Engineer: The target is a glutamyl/glutaminyl-tRNA synthetase class Ib catalytic domain-containing protein from Oomycota, possibly a single domain of it: PTKGGPHGPYIQSQRLPIYKEHAEKLVECGHAYRCFCTPERLSNLRASQTRHGEATMYDRACLGLTEQEIAERVARGDAHTIRLKIPEGKTVVKDLLRGYVQFDHAGIDDQVLMKSDGYPTYHLANVIDDHAMEISHVIRGEEWLPSTPKHVILYKALGFQPPQFAHLGLLLNEDRTKLSKRQGDVAVEDF

The starting design is a 64-residue minibinder: MDEDEFSYFLFDDKLIKIKNKKLRKIIQKIAEKLSPNAVVFEFEPGFVSIASGDKKIRIYFDEQ

The predicted pose of the binder on its target:
């Protein structure tokens, strides 16, 4: 079953409108856009990028659609996602373990916020939910570090204050609780 | 069930079981850096939330 059962943190029907409303406002103000690209097109794009030694990133094909084309596709019910539009620039992430870490936006992909099935991604849901609960500090595995500038951008685009972050390079053994970066690349999912 | 990887760390009041013995120790060390009045106010699959003074700390762990 979903996490938390019928009354826990799983997404209830009443909670879905909250995520959708925020995502729609981001589209309206130009911080996000609708993407009608099929899974097949996206798979082919990733394969081509890999074949050519390029970073796998969405190519922004749907940014080229006119407002009329978008409205027509929405009106006829075409499946689509909503993607965060990463602005040009740089983001500085405040990390309790690493200090200030700067990320160039040129390397940051336009993250899907709302999936075609009407559910948010964890990227959108966590940002909205953490803000609603007034979370001041987020601690998580280092595998989330590359996504963190997207989260900071998203917080700011929503008008929210980002929390402080700590990203753990987890080399764990049963008798030691201190986080050691001896192996640096050990990810939380290795547990 | 007995191979369930989904046990979650909780501050000193409740034991988290999966590789969570290791994650429990991490959470305990973080809580020790907070005030002695730290209170767990959410314990969910995938995260735990701890309140201490004016801080609300959410610890995410991967359950994949």
């Amino acid at each position: 079953p979903t996490k938390g059962g019928p009354h826990g943190p799983y997404i209830q029907s009443q909670r879905l409108p909250i995520y959708k409303e925020h995502a729609e406002k981001l589209v309206e103000c130009g911080h996000a856009y609708r993407c009608f690209c099929t899974p097949e097109r996206l798979s082919n794009l990733r394969a081509s990028q890999t074949r050519h030694g390029e970073a796998t990133m969405y190519d922004r094909a749907c940014l080229g659609l006119t407002e009329q084309e978008i409205a027509e596709r929405v009106a006829r019910g075409d499946a689509h996602t909503i993607r965060l539009k990463i602005p040009e620039g740089k983001t500085v992430v405040k990390d309790l373990l690493r200090g200030y870490v700067q990320f160039d936006h040129a390397g940051i992909d336009d993250q899907v916020l709302m999936k075609s099935d009407g559910y948010p991604t964890y990227h959108l849901a966590n940002v909205i939910d953490d803000h609603a609960m007034e979370i001041s500090h987020v601690i998580r595995g280092e595998e989330w570090l590359p996504s963190t500038p997207k989260h900071v951008i998203l917080y700011k685009a929503l008008g929210f204050q980002p929390p402080q972050f700590a990203h753990l390079g987890l080399l764990l053994n049963e008798d030691r609780t201190k986080l050691s970066k001896r192996q640096g690349d050990v990810a939380v999912e290795d547990f | 069930m007995d191979e369930d990887e989904f046990s979650y760390f909780l501050f000193d009041d409740k034991l988290i079981k999966i590789k969570n013995k290791k994650l429990r120790k991490i959470i305990q060390k973080i809580a020790e850096k907070l005030s002695p009045n730290a209170v767990v106010f959410e314990f969910e699959p995938g995260f735990v939330s701890i309140a201490s003074g004016d801080k609300k700390i959410r610890i995410y762990f991967d359950e994949q």

How does it sit?

Analyst: Every structure and every verdict on binding here comes from computation, not measurement. The binder's third strand runs along a target strand, with Lys56, Arg58 and Tyr60 forming backbone hydrogen bonds to target Ser136, His137 and Ile139. Arg58 makes a salt bridge and Tyr60 a hydrogen bond with target Asp130. Binder Ile57, Ile59 and the second helix's Ile30 rest against target Ile139.

Engineer: Taking that as the template, our running best, what does Lys21Pro do?

Analyst: Predicted binding is improved. Neither residue keeps a contact with the target, but the binder moves, bringing Ile30, Lys33 and Glu42 against target Phe191, Val188 and Met133, respectively. Proline may help indirectly by stiffening the start of the second helix. This candidate becomes the template.

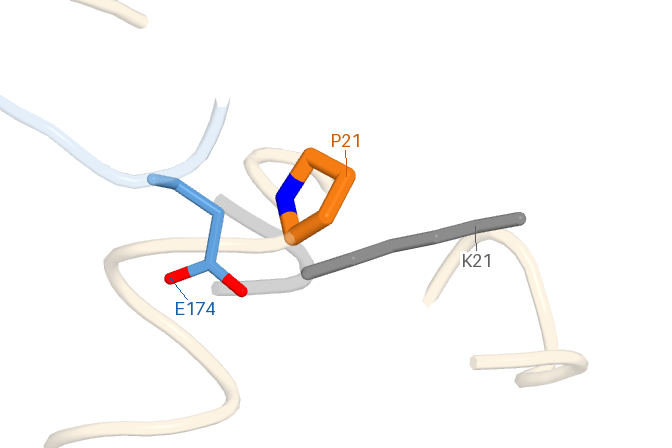
Lys21Pro near target Glu174, with the old side chain gray, the new one orange and target residues blue. Each close-up shows one of several predicted models, with close polar atoms joined by dashes; the discussion ignores those that don't recur across predictions.

Engineer: What about Ile26Val + Lys29Asp + Lys55Ile + Phe61Tyr?

Analyst: They improve predicted binding, and all are carried forward. In the second helix, position 26 trades glancing contacts for hydrophobic packing with target Leu168, while 29 loses its faint contacts. Ile55, on the third strand, only grazes target His137, and loop position 61 stays clear. The previous gains disappear, but binder Asn20 and Lys22 reach target Leu170. No single replacement can take the credit.

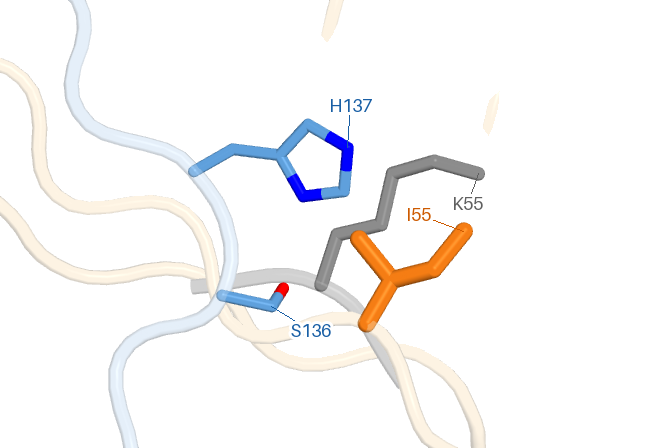
Lys55Ile beside target Ser136 and His137.

Engineer: And Asn20Glu + Lys22Arg + Ile57Met + Tyr60Asp?

Analyst: Predicted binding is sharply reduced, and no reliable complex emerges. All four original residues touch the target. Tyr60Asp is a plausible culprit, replacing a ring that lies against target Asn126 and Val138 with a negative charge beside target Asp130. The template stays.

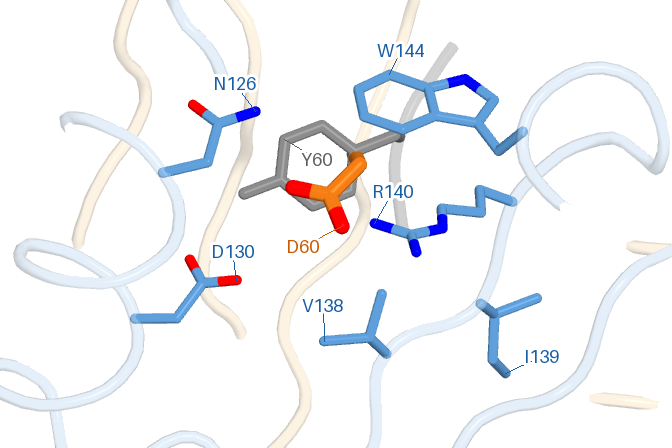
Tyr60Asp laid onto the template's pose, near target Asn126, Asp130 and Val138.

Engineer: How does Lys22Asn + Ile55Asn + Arg58Lys + Asp62Gln fare?

Analyst: It greatly reduces predicted binding, leaving the binder's placement uncertain. Lysine keeps Arg58's charge but lacks the branched guanidinium group, which may matter for the salt bridge to target Asp130. Lys22, which touches the target's Leu170 loop, also changes, so the cause is unresolved.

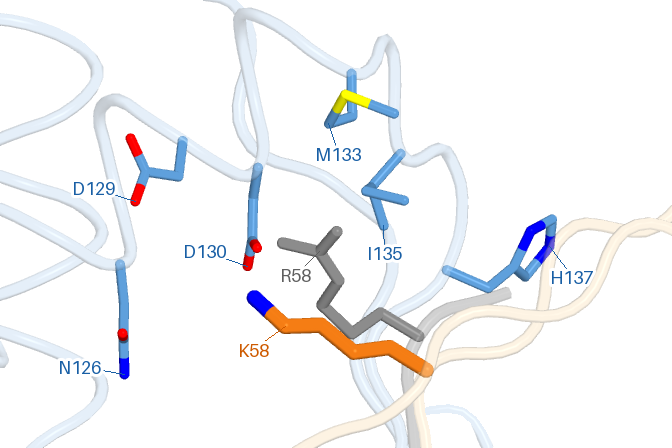
Arg58Lys laid onto the template's pose, near target Asp130, Ile135 and His137.

Engineer: What happens with Lys22Asn + Leu23Val + Glu32Lys + Ile57Val?

Analyst: Predicted binding is improved, giving a new template. Asn22 hydrogen-bonds to the backbone of target Thr177 in place of Lys22's bond to Leu171, and Val23 switches from target Leu170 to Leu171. Val57 keeps target His137 and Ile139 and adds Phe191, while Lys32 touches nothing. Binder Asp29 and Lys33 meet target Val188, and Ile30 meets Ile139, though Asn20 loses its hydrogen bond. The smaller side chains may let the helix settle closer.

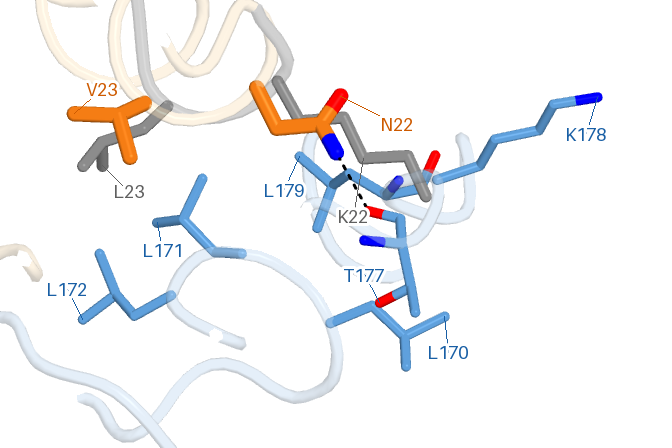
Lys22Asn + Leu23Val near target Leu170, Leu171 and Thr177, with the old binder laid onto the new pose.

Engineer: What does Lys33Ala do alone?

Analyst: Predicted binding is essentially unchanged. Both this helix position and Asp29 lose touch with target Val188, so those contacts appear dispensable. The template keeps Lys33.

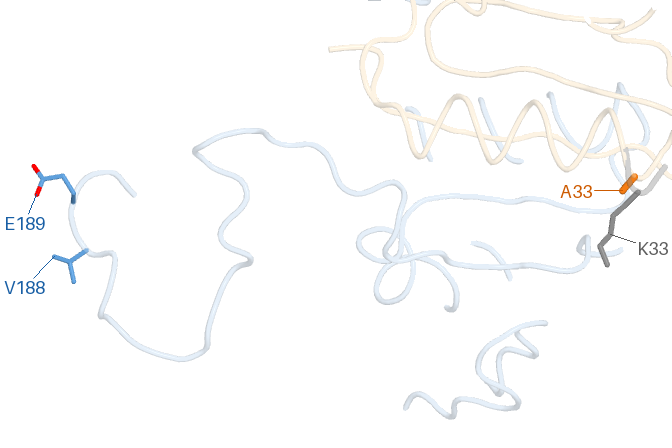
Lys33Ala near target Val188 and Glu189.

Engineer: And Asp29Val + Ile30Val + Ile59Leu + Tyr60Leu?

Analyst: There is a large reduction in predicted binding, with no dependable model of the complex. Leu60 cannot supply tyrosine's hydrogen bond to target Asp130, and both isoleucines touching target Ile139 are reshaped at once. Either could contribute.

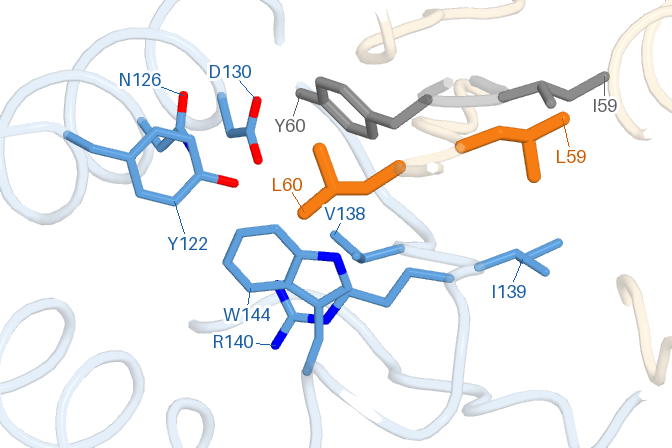
Tyr60Leu + Ile59Leu near target Asn126, Asp130 and Ile139.

Engineer: What about Asn22Glu + Ile30Leu + Phe47Leu + Gln64Leu?

Analyst: Predicted binding is strongly reduced. The binder sits differently, with Glu22 lacking the hydrogen bond to target Thr177 and Leu30 meeting target His137 instead of Ile139. Leu47, on the second strand, only brushes the target, and terminal Leu64 stays free. The altered helix contacts are a possible cause.

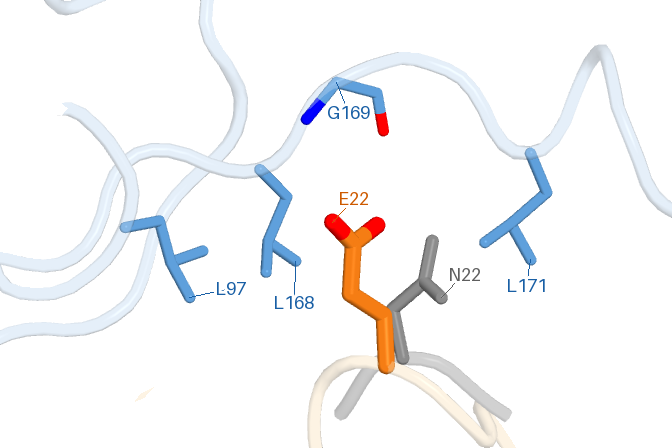
Asn22Glu near target Leu168 and Leu171, with the old binder laid onto the new pose.

Engineer: How about Asn22Arg + Lys33Ala + Pro45Arg + Phe47Thr?

Analyst: Together they reduce predicted binding severely. Arg22 lies against target Leu170 without the Thr177 hydrogen bond, and the other three make no lasting contact. Since Lys33Ala is neutral alone, suspicion falls on position 22, or on structural effects of losing the loop proline and the strand's aromatic ring.

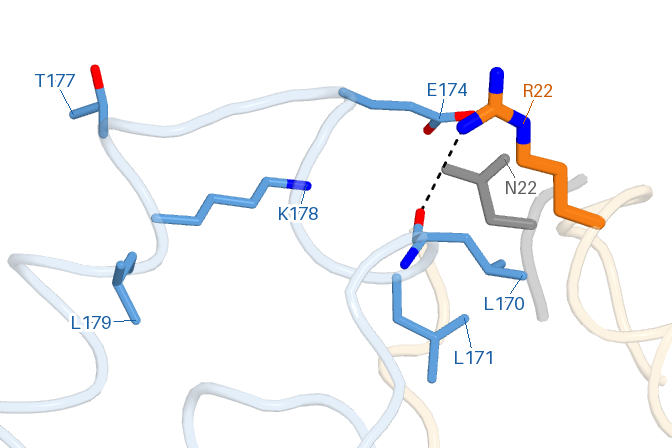
Asn22Arg near target Leu170 and Thr177.

Engineer: And Ile30Met + Gln64His?

Analyst: Predicted binding is much reduced. Like Leu30, Met30 leaves target Ile139 for His137, and Asp29 loses target Val188. Position 64 makes no contact either way, so I suspect the long, flexible methionine fits poorly where a beta-branched residue sat.

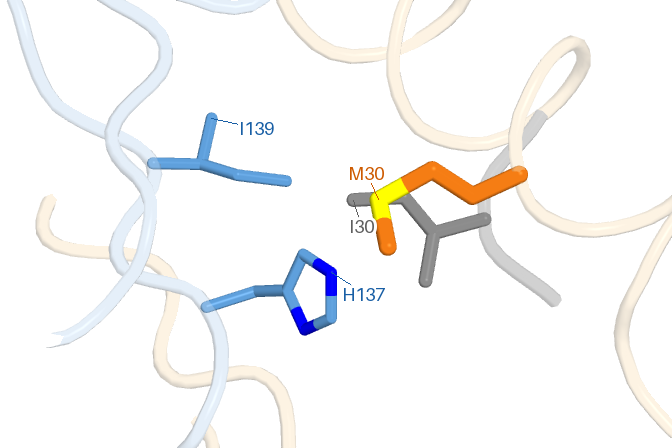
Ile30Met near target His137 and Ile139, with the old binder laid onto the new pose.

Engineer: What does Asn22Thr + Val26Tyr + Ser49Glu + Glu63Thr give?

Analyst: A heavy reduction in predicted binding. Thr22 loses the bond to target Thr177. Tyr26 still touches target Leu168, but its bulk may displace the helix, as Asp29 and Ile30 both lose their packing. Glu49, on the second strand, gains firmer contact with target Ile135, while Thr63 stays free.

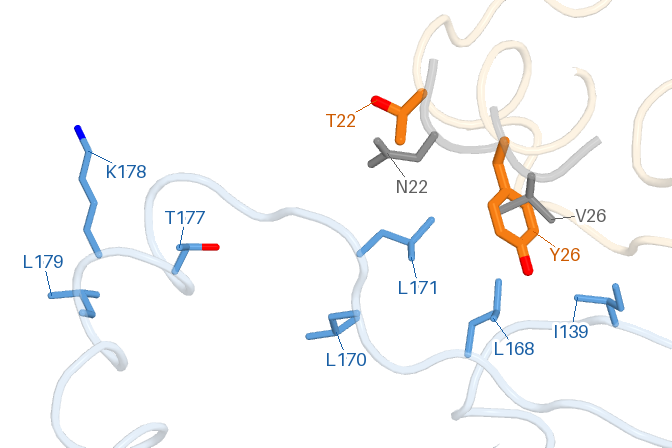
Val26Tyr + Asn22Thr near target Leu168, Leu170 and Thr177.

Engineer: What about Glu42Pro + Asp62Pro?

Analyst: Predicted binding is reduced, although Pro62 removes a negative charge near target Glu143. Pro42 loses target Met133, and Val26 loses target Leu168, while other contacts form. Proline has no backbone amide hydrogen, so it may disturb the first strand at position 42.

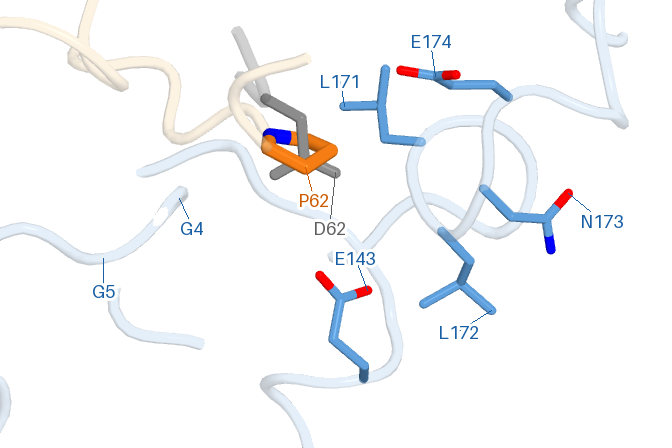
Asp62Pro near target Glu143 and Leu171.

Engineer: And Asp29Glu + Tyr61Leu?

Analyst: This pair reduces predicted binding substantially. Glu29 no longer touches target Val188, and binder Lys33 and Glu42 lose contacts too. Loop position 61 touches the target in neither form. With the Val188 contacts seemingly dispensable, these changes don't explain so large a drop.

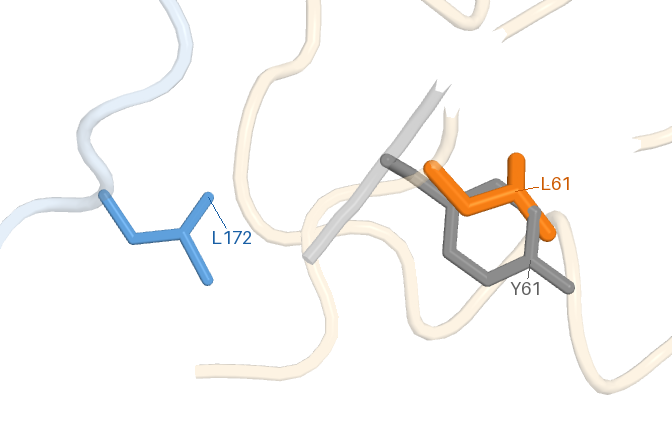
Tyr61Leu near target Leu172.

Engineer: How does Asn22Arg + Val57Ile compare?

Analyst: Predicted binding is reduced. Arg22 gives up the bond to target Thr177 and merely skims Leu170 and Asn173. Ile57 loses target Phe191, and Val26 slips off target Leu168. Both larger residues may hinder close seating, but their effects can't be separated.

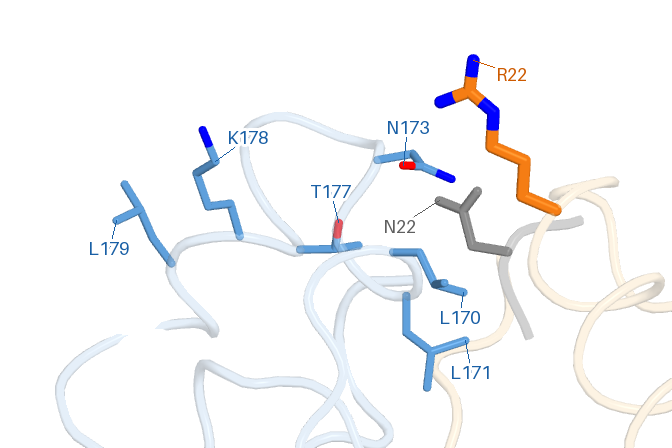
Asn22Arg near target Leu170, Asn173 and Thr177.

Engineer: What about Gln64Asn?

Analyst: It leaves predicted binding about unchanged. Neither amide at the chain's end engages the target, and the template stays.

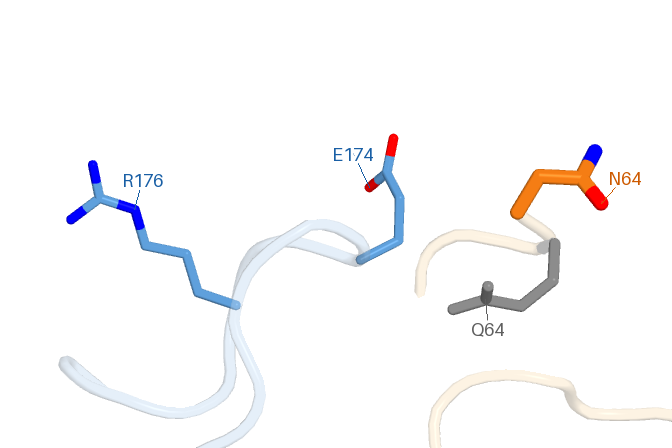
Gln64Asn near target Glu174 and Arg176.

Engineer: And Tyr60Arg + Tyr61Trp + Asp62Glu + Glu63Leu?

Analyst: Predicted binding is roughly unchanged, despite a different arrangement. Arg60 takes on Arg58's role, with a salt bridge to target Asp130 and backbone bonds to His137 and Ile139. Glu62 pairs with the backbone of target Ile139, Trp61 covers that residue, and Leu63 reaches target Arg140 and Leu168. The strand seems to slide by two residues and rebuild similar chemistry. The template stays.

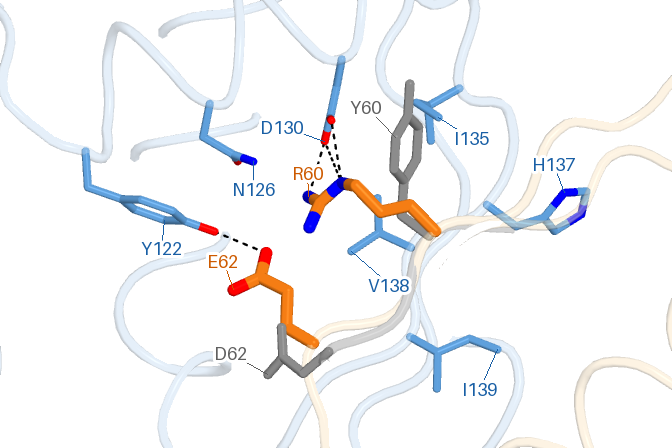
Tyr60Arg + Asp62Glu near target Tyr122, Asp130 and Ile139, with the old binder laid onto the new pose.

Engineer: What does Leu10Glu + Ile30Val do?

Analyst: Predicted binding is improved, and both enter the template. The contacts don't say why: position 10, in the first helix, stays off the target, Val30 touches target Ile139 more lightly, and Glu42 loses target Met133. Valine does preserve the beta branching that leucine and methionine lack.

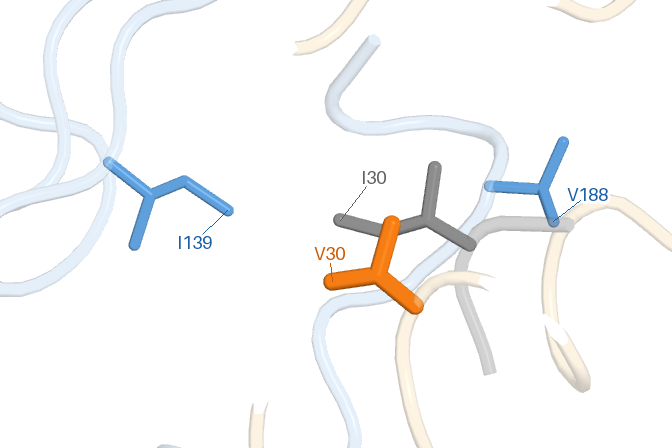
Ile30Val near target Ile139 and Val188.

Engineer: And Val26Phe + Asp29Glu + Lys33Tyr + Ile55Pro?

Analyst: Predicted binding is drastically reduced, and the complex cannot be modelled with confidence. Phe26 may crowd target Leu168, Glu29 keeps a negative charge near target Asp185, and Pro55 could distort the pairing strand. Tyr33 adds bulk where lysine only grazes target Val188.

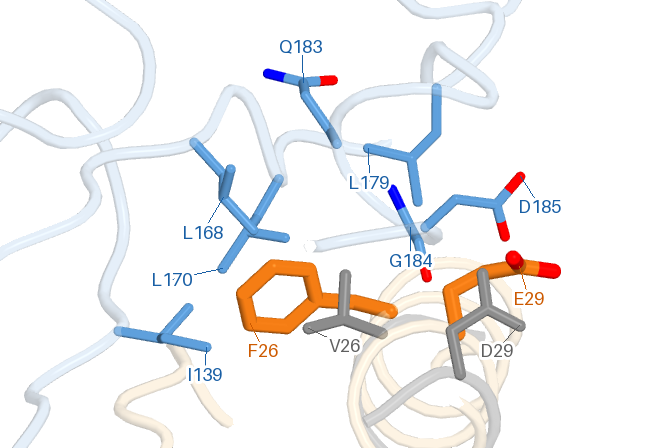
Val26Phe + Asp29Glu laid onto the template's pose, near target Leu168, Leu170 and Asp185.

Engineer: Which design is best overall?

Analyst: The template that gains Leu10Glu + Ile30Val, with predicted binding greatly improved over the start and a confidently modelled interface. It also carries Lys21Pro + Lys22Asn + Leu23Val + Ile26Val + Lys29Asp + Glu32Lys + Lys55Ile + Ile57Val + Phe61Tyr.

Its sequence is: MDEDEFSYFEFDDKLIKIKNPNVRKVIQDVAKKLSPNAVVFEFEPGFVSIASGDIKVRIYYDEQ

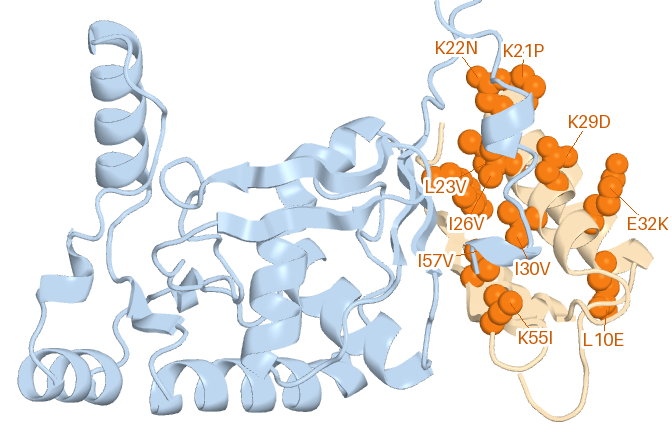
The final complex, with the target pale blue, the binder pale orange and side chains that differ from the start as orange spheres.

Engineer: So what does this target want from a binder?

Analyst: The predictions favor a strand, binder residues 56 to 60, paired with target Ser136 to Ile139. Lys56 forms a salt bridge with target Glu134, Arg58 and Tyr60 engage target Asp130, and aliphatic Val57 and Ile59 cover target Ile139.

They also favor compact side chains on the second helix. In the final model, Asn20 and Asn22 hydrogen-bond to the backbone of target Leu170, Pro21 touches target Leu172, and Val26 meets target Leu168. Position 30 does best with valine or isoleucine, whereas 33 and 64 tolerate the single replacements tried.

The predictions argue against aromatics at 26, leucine or methionine at 30, exchanging Asn22, prolines in strands, and removing a partner of target Asp130 without supplying another. Most of those warnings come from combined replacements, so they remain inferences.